Client: The target is a HEAT repeat domain-containing protein from a Poribacteria bacterium, possibly just one domain of it: MMKSISCILLVCPLSLMGYVEEKQVERLTRDLQDENEDIRWNAVEVLGQIGSVDAVPALIQVLQDENEDVRWNATKALRKIGTPEALKAIEEYQSQQ

The starting design is a 93-residue minibinder: DRNTKKSRIMEKFPEAAQEVIQEALQNGEIDEETIRKKLEEAAEEVYAEVNEEDGEGDGDDEDDEEVYPLIQNQISNYAGTVKDIREVLEKLQ

Predicted structure:
């Protein structure tokens, strides 16, 4: 009875939006390891805008990226997310500079 | 400090894209081609907004070429997710 696409979309639009965001975060997190520095830079930027707490561990690893612009953008993204883990990692990173 | 046209566009586009996707899901419009077109329209609106705020008049088109592939990558990510949702829903029929 509830098998049509129209019925499902009417009942659970917020659940589908959560799924869309989860998939976006998954794809962006994979992009953090792309060989192209512009792709890595973009993934960092968008993850920071989304504010994904799940991305924090991966973004912390980006603080060791070979590219300076990517590293800088990772500090910006981590500050925007603002969890204690993210802020601690920024502090440690900056103390080593 | 990275207060560039690229940075401002990439800051605004994710919000605009999420609005397009949210409306499409609420309306049941989960067609990949339609979503791509709406996301491209949203990107053009963001470009126009940023250019207007900058007083772009004499702007360097080089920034647009740098940003365009990044925007297209994000559009493809959203379109692919919509396609996945449609395929799952079709299997339930």
């Amino acid at each position: 009875m509830m098998k049509s696409i129209s019925c499902i979309l009417l009942v659970c639009p917020l659940s589908l939006m959560g799924y869309v965001e989860e998939k976006q975060v998954e794809r962006l997190t994979r992009d953090l390891q792309d060989e192209n520095e512009d792709i890595r830079w973009n993934a960092v930027e968008v993850l920071g805008q989304i504010g994904s707490v799940d991305a924090v561990p991966a973004l912390i690893q980006v603080l060791q990226d070979e590219n300076e612009d990517v590293r800088w953008n990772a500090t910006k993204a981590l500050r925007k997310i603002g969890t204690p883990e993210a802020l601690k990692a920024i502090e440690e990173y900056q103390s080593q500079q | 400090d990275r207060n560039t046209k690229k940075s401002r566009i990439m800051e605004k586009f994710p919000e605009a894209a999420q609005e397009v996707i949210q409306e499409a899901l609420q309306n049941g419009e989960i067609d990949e081609e339609t979503i791509r077109k709406k996301l491209e329209e949203a990107a053009e609106e963001v470009y126009a907004e940023v250019n207007e705020e900058d007083g772009e008049g004499d702007g360097d088109d080089e920034d647009d070429e740098e940003v365009y592939p990044l925007i297209q990558n994000q559009i493809s990510n959203y379109a692919g997710t919509v396609k996945d949702i449609r395929e799952v829903l079709e299997k339930l029929q």

Where do they meet?

Consultant: The binder's first and third helices lie against a helical surface. There the target offers a hydrophobic patch at L16, M17, Y19 and V20, polar side chains such as Q24, R27 and N42, and further packing surface at W41 and V46. All structures and binding outcomes here are computed predictions, not assay results.

Client: What does R2→K do in the binder's first helix?

Consultant: R2 only grazes target W72. With lysine, predicted binding is about the same. K2 forms a salt bridge with target D69, but exposed charge pairs often gain little over contact with water. R2 stays.

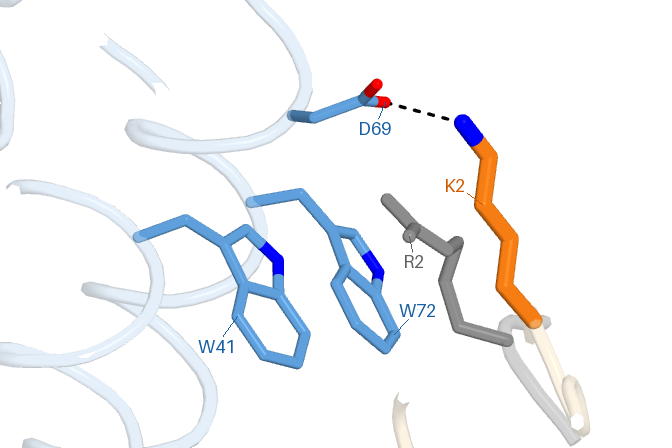
R2→K is shown near target W41, D69 and W72, with the old side chain gray, the new one orange and target residues blue. Here and below, any dashes link polar atoms that lie close in one sampled model; the description keeps to bonds found in a majority of the models.

Client: And R2→H, replacing that same light touch on target W72?

Consultant: Again, predicted binding hardly moves. The histidine ring rests against target W72, yet neither replacement improves on arginine, so this position seems to matter little.

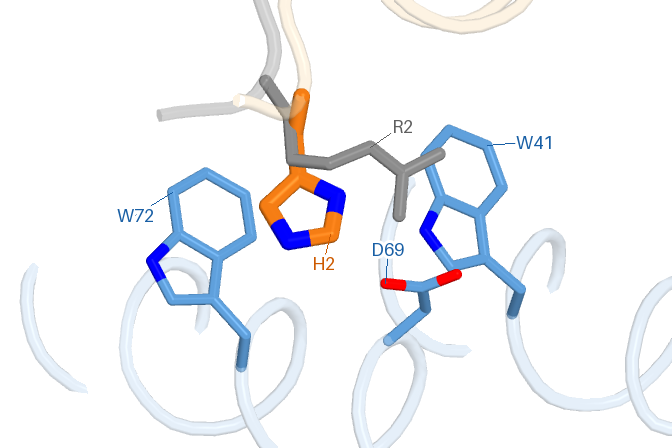
R2→H is shown with target W41, D69 and W72.

Client: What about L70→S with N77→I, in the third helix?

Consultant: L70 lies against target D38 and N42, while N77 contacts target R27 and makes a backbone hydrogen bond with it. Predicted binding is weaker, and the pair is dropped. The mutant cannot be placed reliably on the target, so its contacts are unknown. Serine may be too small or isoleucine a poor neighbor for arginine, but the effects cannot be separated.

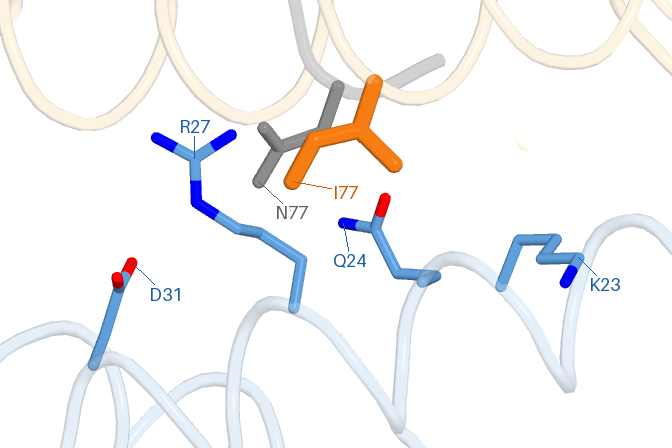
N77→I is shown beside target K23, Q24, R27 and D31.

Client: How does N73→H fare, on the same helix?

Consultant: N73 scarcely reaches target D31 and N42. The mutant has stronger predicted binding and becomes the best design so far. H73 hydrogen-bonds to target D31 and packs against it and I39, so the ring probably helps by offering both a polar group and a flat surface. Elsewhere, binder E11 gains a salt bridge with target K80, and binder Q74 moves its hydrogen bond from target N42 to Q24.

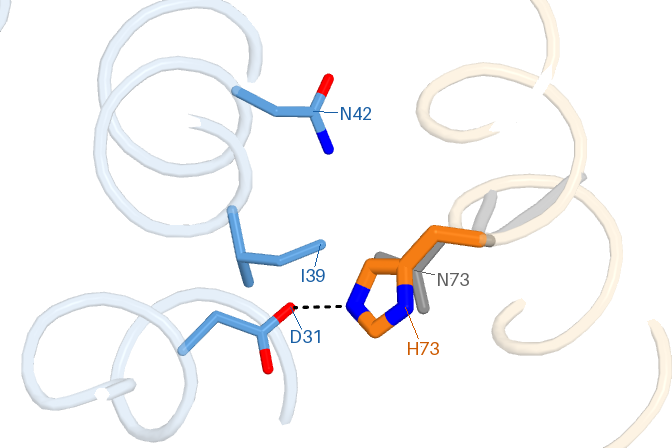
N73→H is shown with target D31, I39 and N42.

Client: Suppose the first helix takes M10→I and L25→I together.

Consultant: M10 touches target W41, and L25 touches target L9, L16 and M17. Predicted binding holds level, so neither is adopted here. I10 adds target E45, while I25 exchanges target L9 for P13. Contacts elsewhere are both gained and lost, and may simply balance.

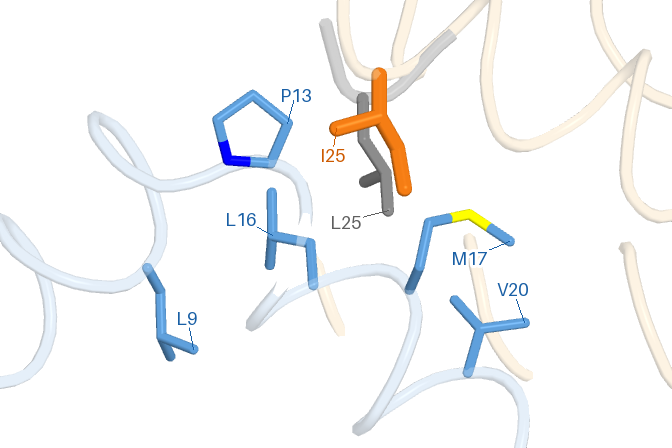
L25→I is shown among target L9, P13, L16, M17 and V20.

Client: What happens with P14→F?

Consultant: P14, in the first helix, sits against target V46 and Q49. Predicted binding becomes much stronger, and F14 joins H73 in the best design so far. The ring keeps both contacts and reaches target I50. It likely buries more hydrophobic surface, and removing proline may steady the helix. Hydrogen bonds also appear from binder S7, N77 and Y78 to target K76, R27 and Q24, respectively, though a few contacts go, including binder K6's salt bridge with target D38.

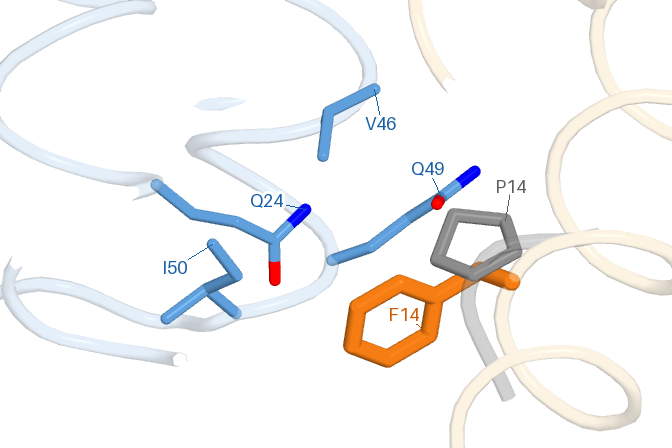
P14→F is shown with target Q24, V46, Q49 and I50.

Client: Does reversing a charge with E66→K matter?

Consultant: E66, in the third helix, has no lasting target contact in this design. The reversal leaves predicted binding essentially unchanged. K66 finds no steady partner either, which probably explains it, and E66 stays.

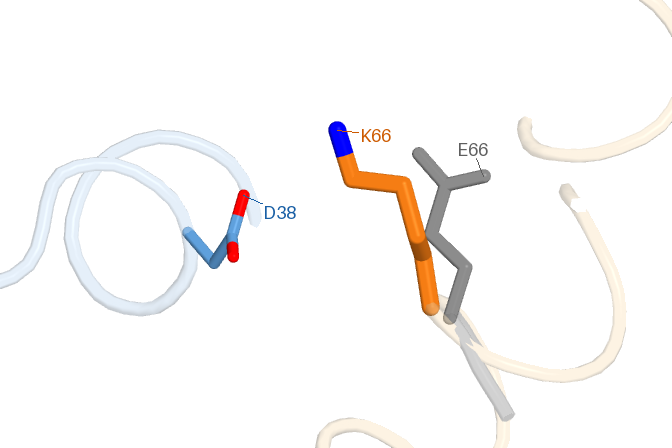
E66→K is shown with target D38.

Client: And I21→L, in the first helix?

Consultant: I21 rests on target M17 and V20. Predicted binding is similar with leucine, which keeps only the M17 contact. The patch appears to tolerate this change of hydrophobic shape, but I21 is retained.

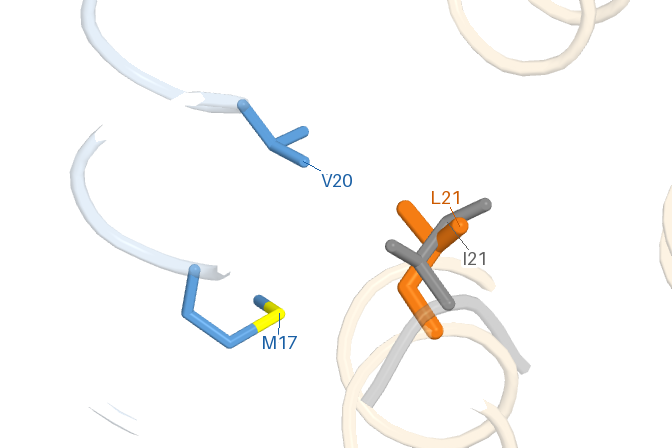
I21→L is shown beside target M17 and V20.

Client: What comes of pairing M10→I with G80→Q?

Consultant: M10 now lies against target W41 and E45, and G80, in the third helix, just brushes target R27. The pair strengthens predicted binding, and both are carried forward. I10 keeps the same partners, Q80 packs along target R27, and binder N3 and E11 pick up target W41 and Q49, respectively. Glutamine may fill space that glycine leaves empty while favoring the helix, but no mutant isolates either mutation.

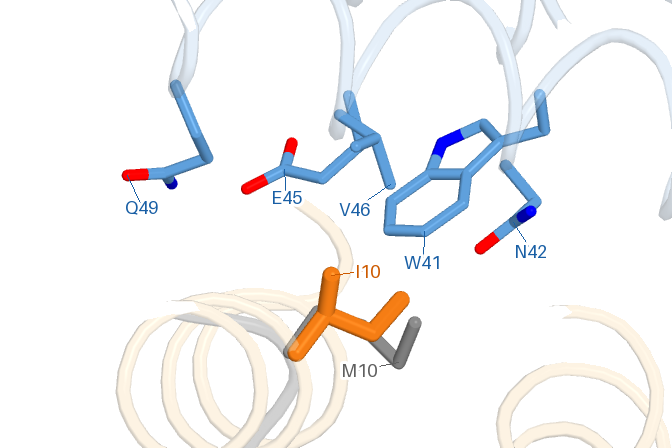
M10→I is shown with target W41, N42, E45, V46 and Q49.

Client: How about L25→I by itself?

Consultant: L25 contacts target L16 and M17. There is no real change in predicted binding, so leucine remains. I25 keeps both partners and adds target P13, a reminder that an extra contact need not bring a benefit.

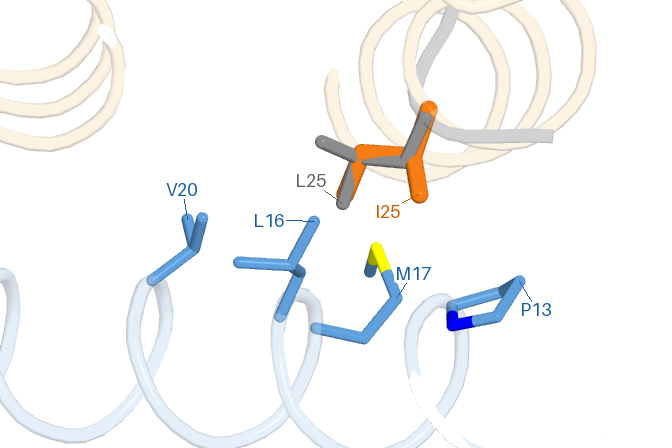
L25→I is shown near target P13, L16, M17 and V20.

Client: What does T81→D do in the third helix?

Consultant: T81 nestles against target Y19, V20 and K23 and hydrogen-bonds to target R27. Aspartate gives weaker predicted binding, so threonine stays. D81 makes a salt bridge with target R27, but the packing disappears, as does binder N77's backbone hydrogen bond to that arginine. The charge pair probably cannot repay those losses and the cost of putting a carboxylate beside hydrophobic residues.

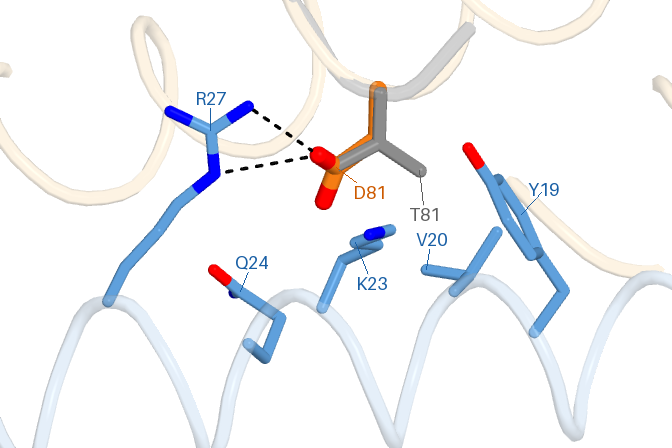
T81→D is shown with target Y19, V20, K23, Q24 and R27.

Client: And N3→M, near the start of the first helix?

Consultant: N3 leans on target W41. Predicted binding comes out about even, and N3 is kept. Methionine also reaches target D69, and binder F14 regains target V46. However, binder S7 loses a hydrogen bond to target E45 and binder I10 loses target W41, so the changes may cancel.

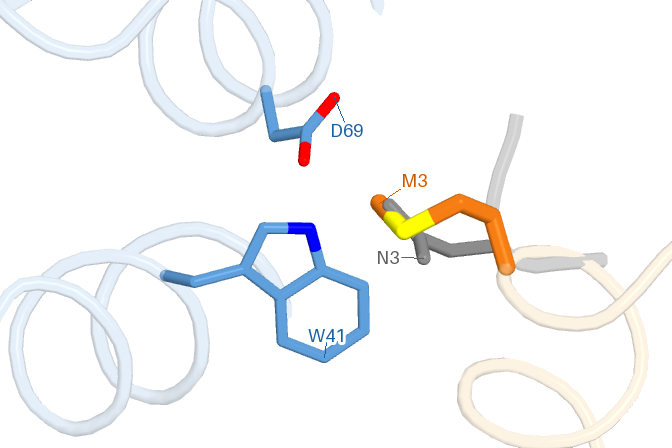
N3→M is shown beside target W41 and D69.

Client: What if K6→Q accompanies T81→D?

Consultant: K6, in the first helix, lies on target W41, while T81 has its contacts with target Y19, V20, K23 and R27. Predicted binding is much weaker, and the mutant is discarded. Q6 still touches target W41. D81 touches target V20 and pairs with target R27, but binder D84 loses its own salt bridge there, perhaps through competition between the aspartates. The drop exceeds that of T81→D alone, suggesting K6→Q adds a cost in this combination, though its own contact does not show why.

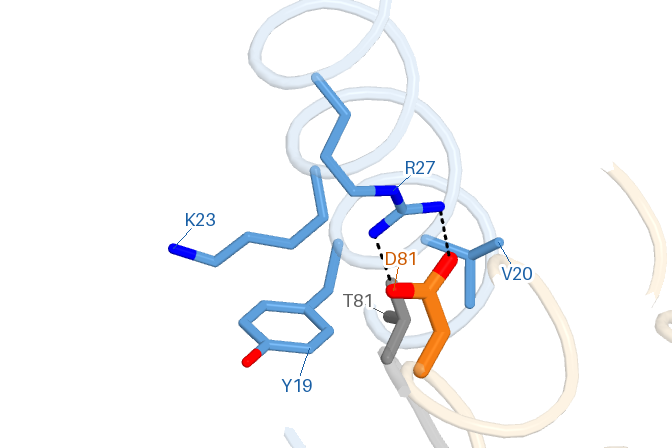
T81→D is shown among target Y19, V20, K23 and R27.

Client: How does E66→K behave now that the binder carries I10 and Q80?

Consultant: E66 still lacks a steady target partner. As before, predicted binding is little affected. K66 only skims target D38, apparently too lightly for the opposite charges to help, and it is not kept.

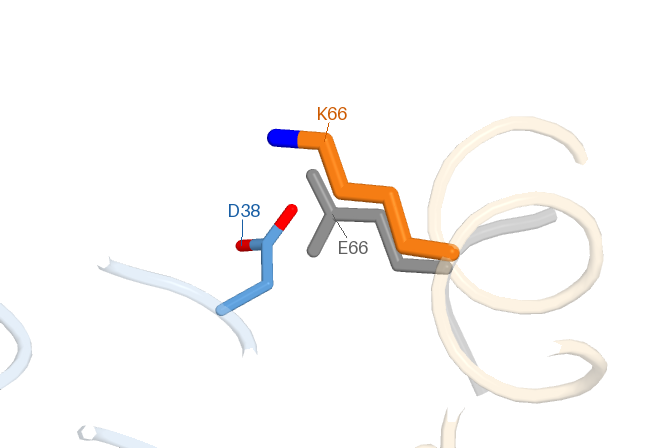
E66→K is shown near target D38.

Client: What about E11→S, in the first helix?

Consultant: E11 packs against target Q49. Serine leaves predicted binding roughly where it is. S11 hydrogen-bonds to the same glutamine, plausibly an even trade, and E11 stays.

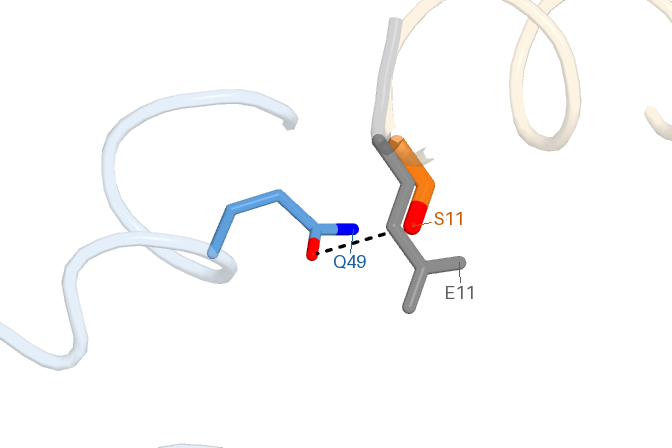
E11→S is shown with target Q49.

Client: And T34→K, in the second helix?

Consultant: T34 makes no persistent contact with the target. The mutant matches the best design so far in predicted binding and is set aside. K34 makes none either, as expected for a position away from the interface.

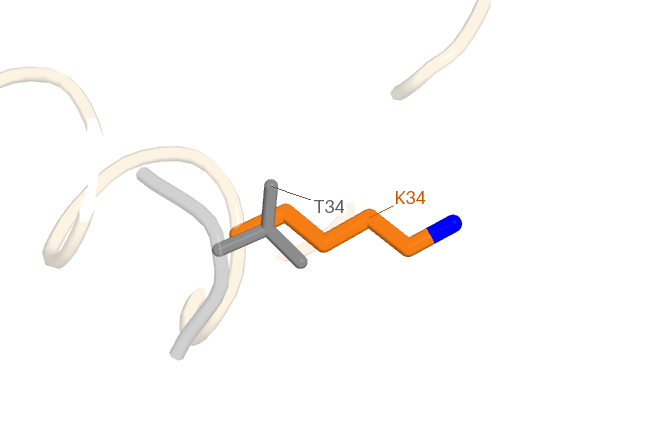
T34→K is shown with no target residue close enough to draw.

Client: What do Q74→N and V88→L do together?

Consultant: Both sit in the third helix, where Q74 hydrogen-bonds to target Q24 and V88 has no stable target contact. Predicted binding is stronger, and both are kept. N74 hydrogen-bonds to target N42 instead, while L88 still has no steady partner on the target. The shorter amide may fit better, or leucine may support the helix, but the contacts do not settle which mutation helps.

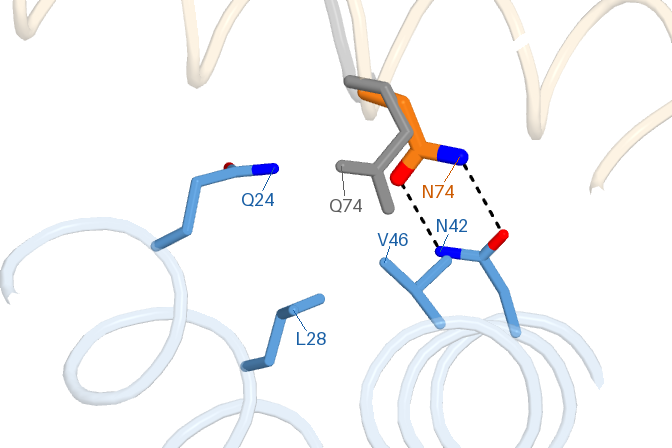
Q74→N is shown with target Q24, L28, N42 and V46.

Client: Which design is best overall?

Consultant: The one carrying M10→I, P14→F, N73→H, Q74→N, G80→Q and V88→L. Its predicted binding is much stronger than the starting design's, and its interface is modelled with confidence. Its sequence is: DRNTKKSRIIEKFFEAAQEVIQEALQNGEIDEETIRKKLEEAAEEVYAEVNEEDGEGDGDDEDDEEVYPLIQHNISNYAQTVKDIRELLEKLQ

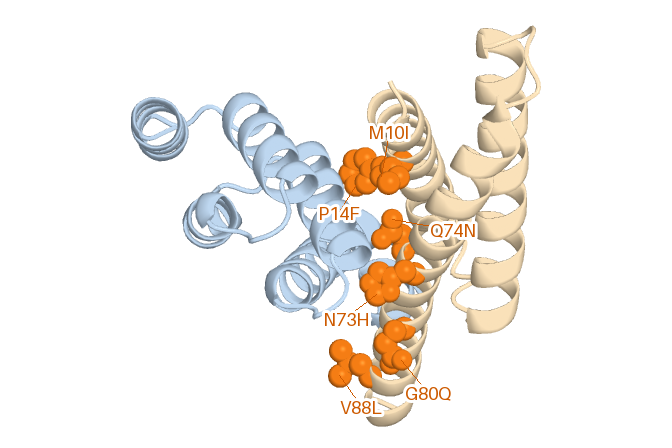
The whole final complex is shown with the target pale blue, the binder pale orange and the side chains that differ from the start as orange spheres.

Client: So what does this target want from a binder?

Consultant: The predictions most clearly favor two rings: phenylalanine at binder position 14, against target Q49 and I50, and histidine at 73, hydrogen-bonding to target D31 beside I39. They also favor binder I10 with Q80, and N74 with L88, though only as pairs.

Around target R27, the favored arrangement combines binder N77's backbone hydrogen bond, Q80's packing, D84's salt bridge and a small, neutral T81 that both hydrogen-bonds and packs. Hydrophobic binder residues I21, L25 and I85 cover the target's L16, M17, Y19 and V20 patch, with binder Y78 spanning target V20 and Q24. Binder N3, K6, I10 and L70 gather around target W41.

The predictions argue against aspartate at binder position 81, especially with K6→Q, and against combining L70→S with N77→I. They show little to gain from the substitutions tried at binder positions 2, 3, 11, 34 and 66, or from exchanging leucine and isoleucine at 21 and 25.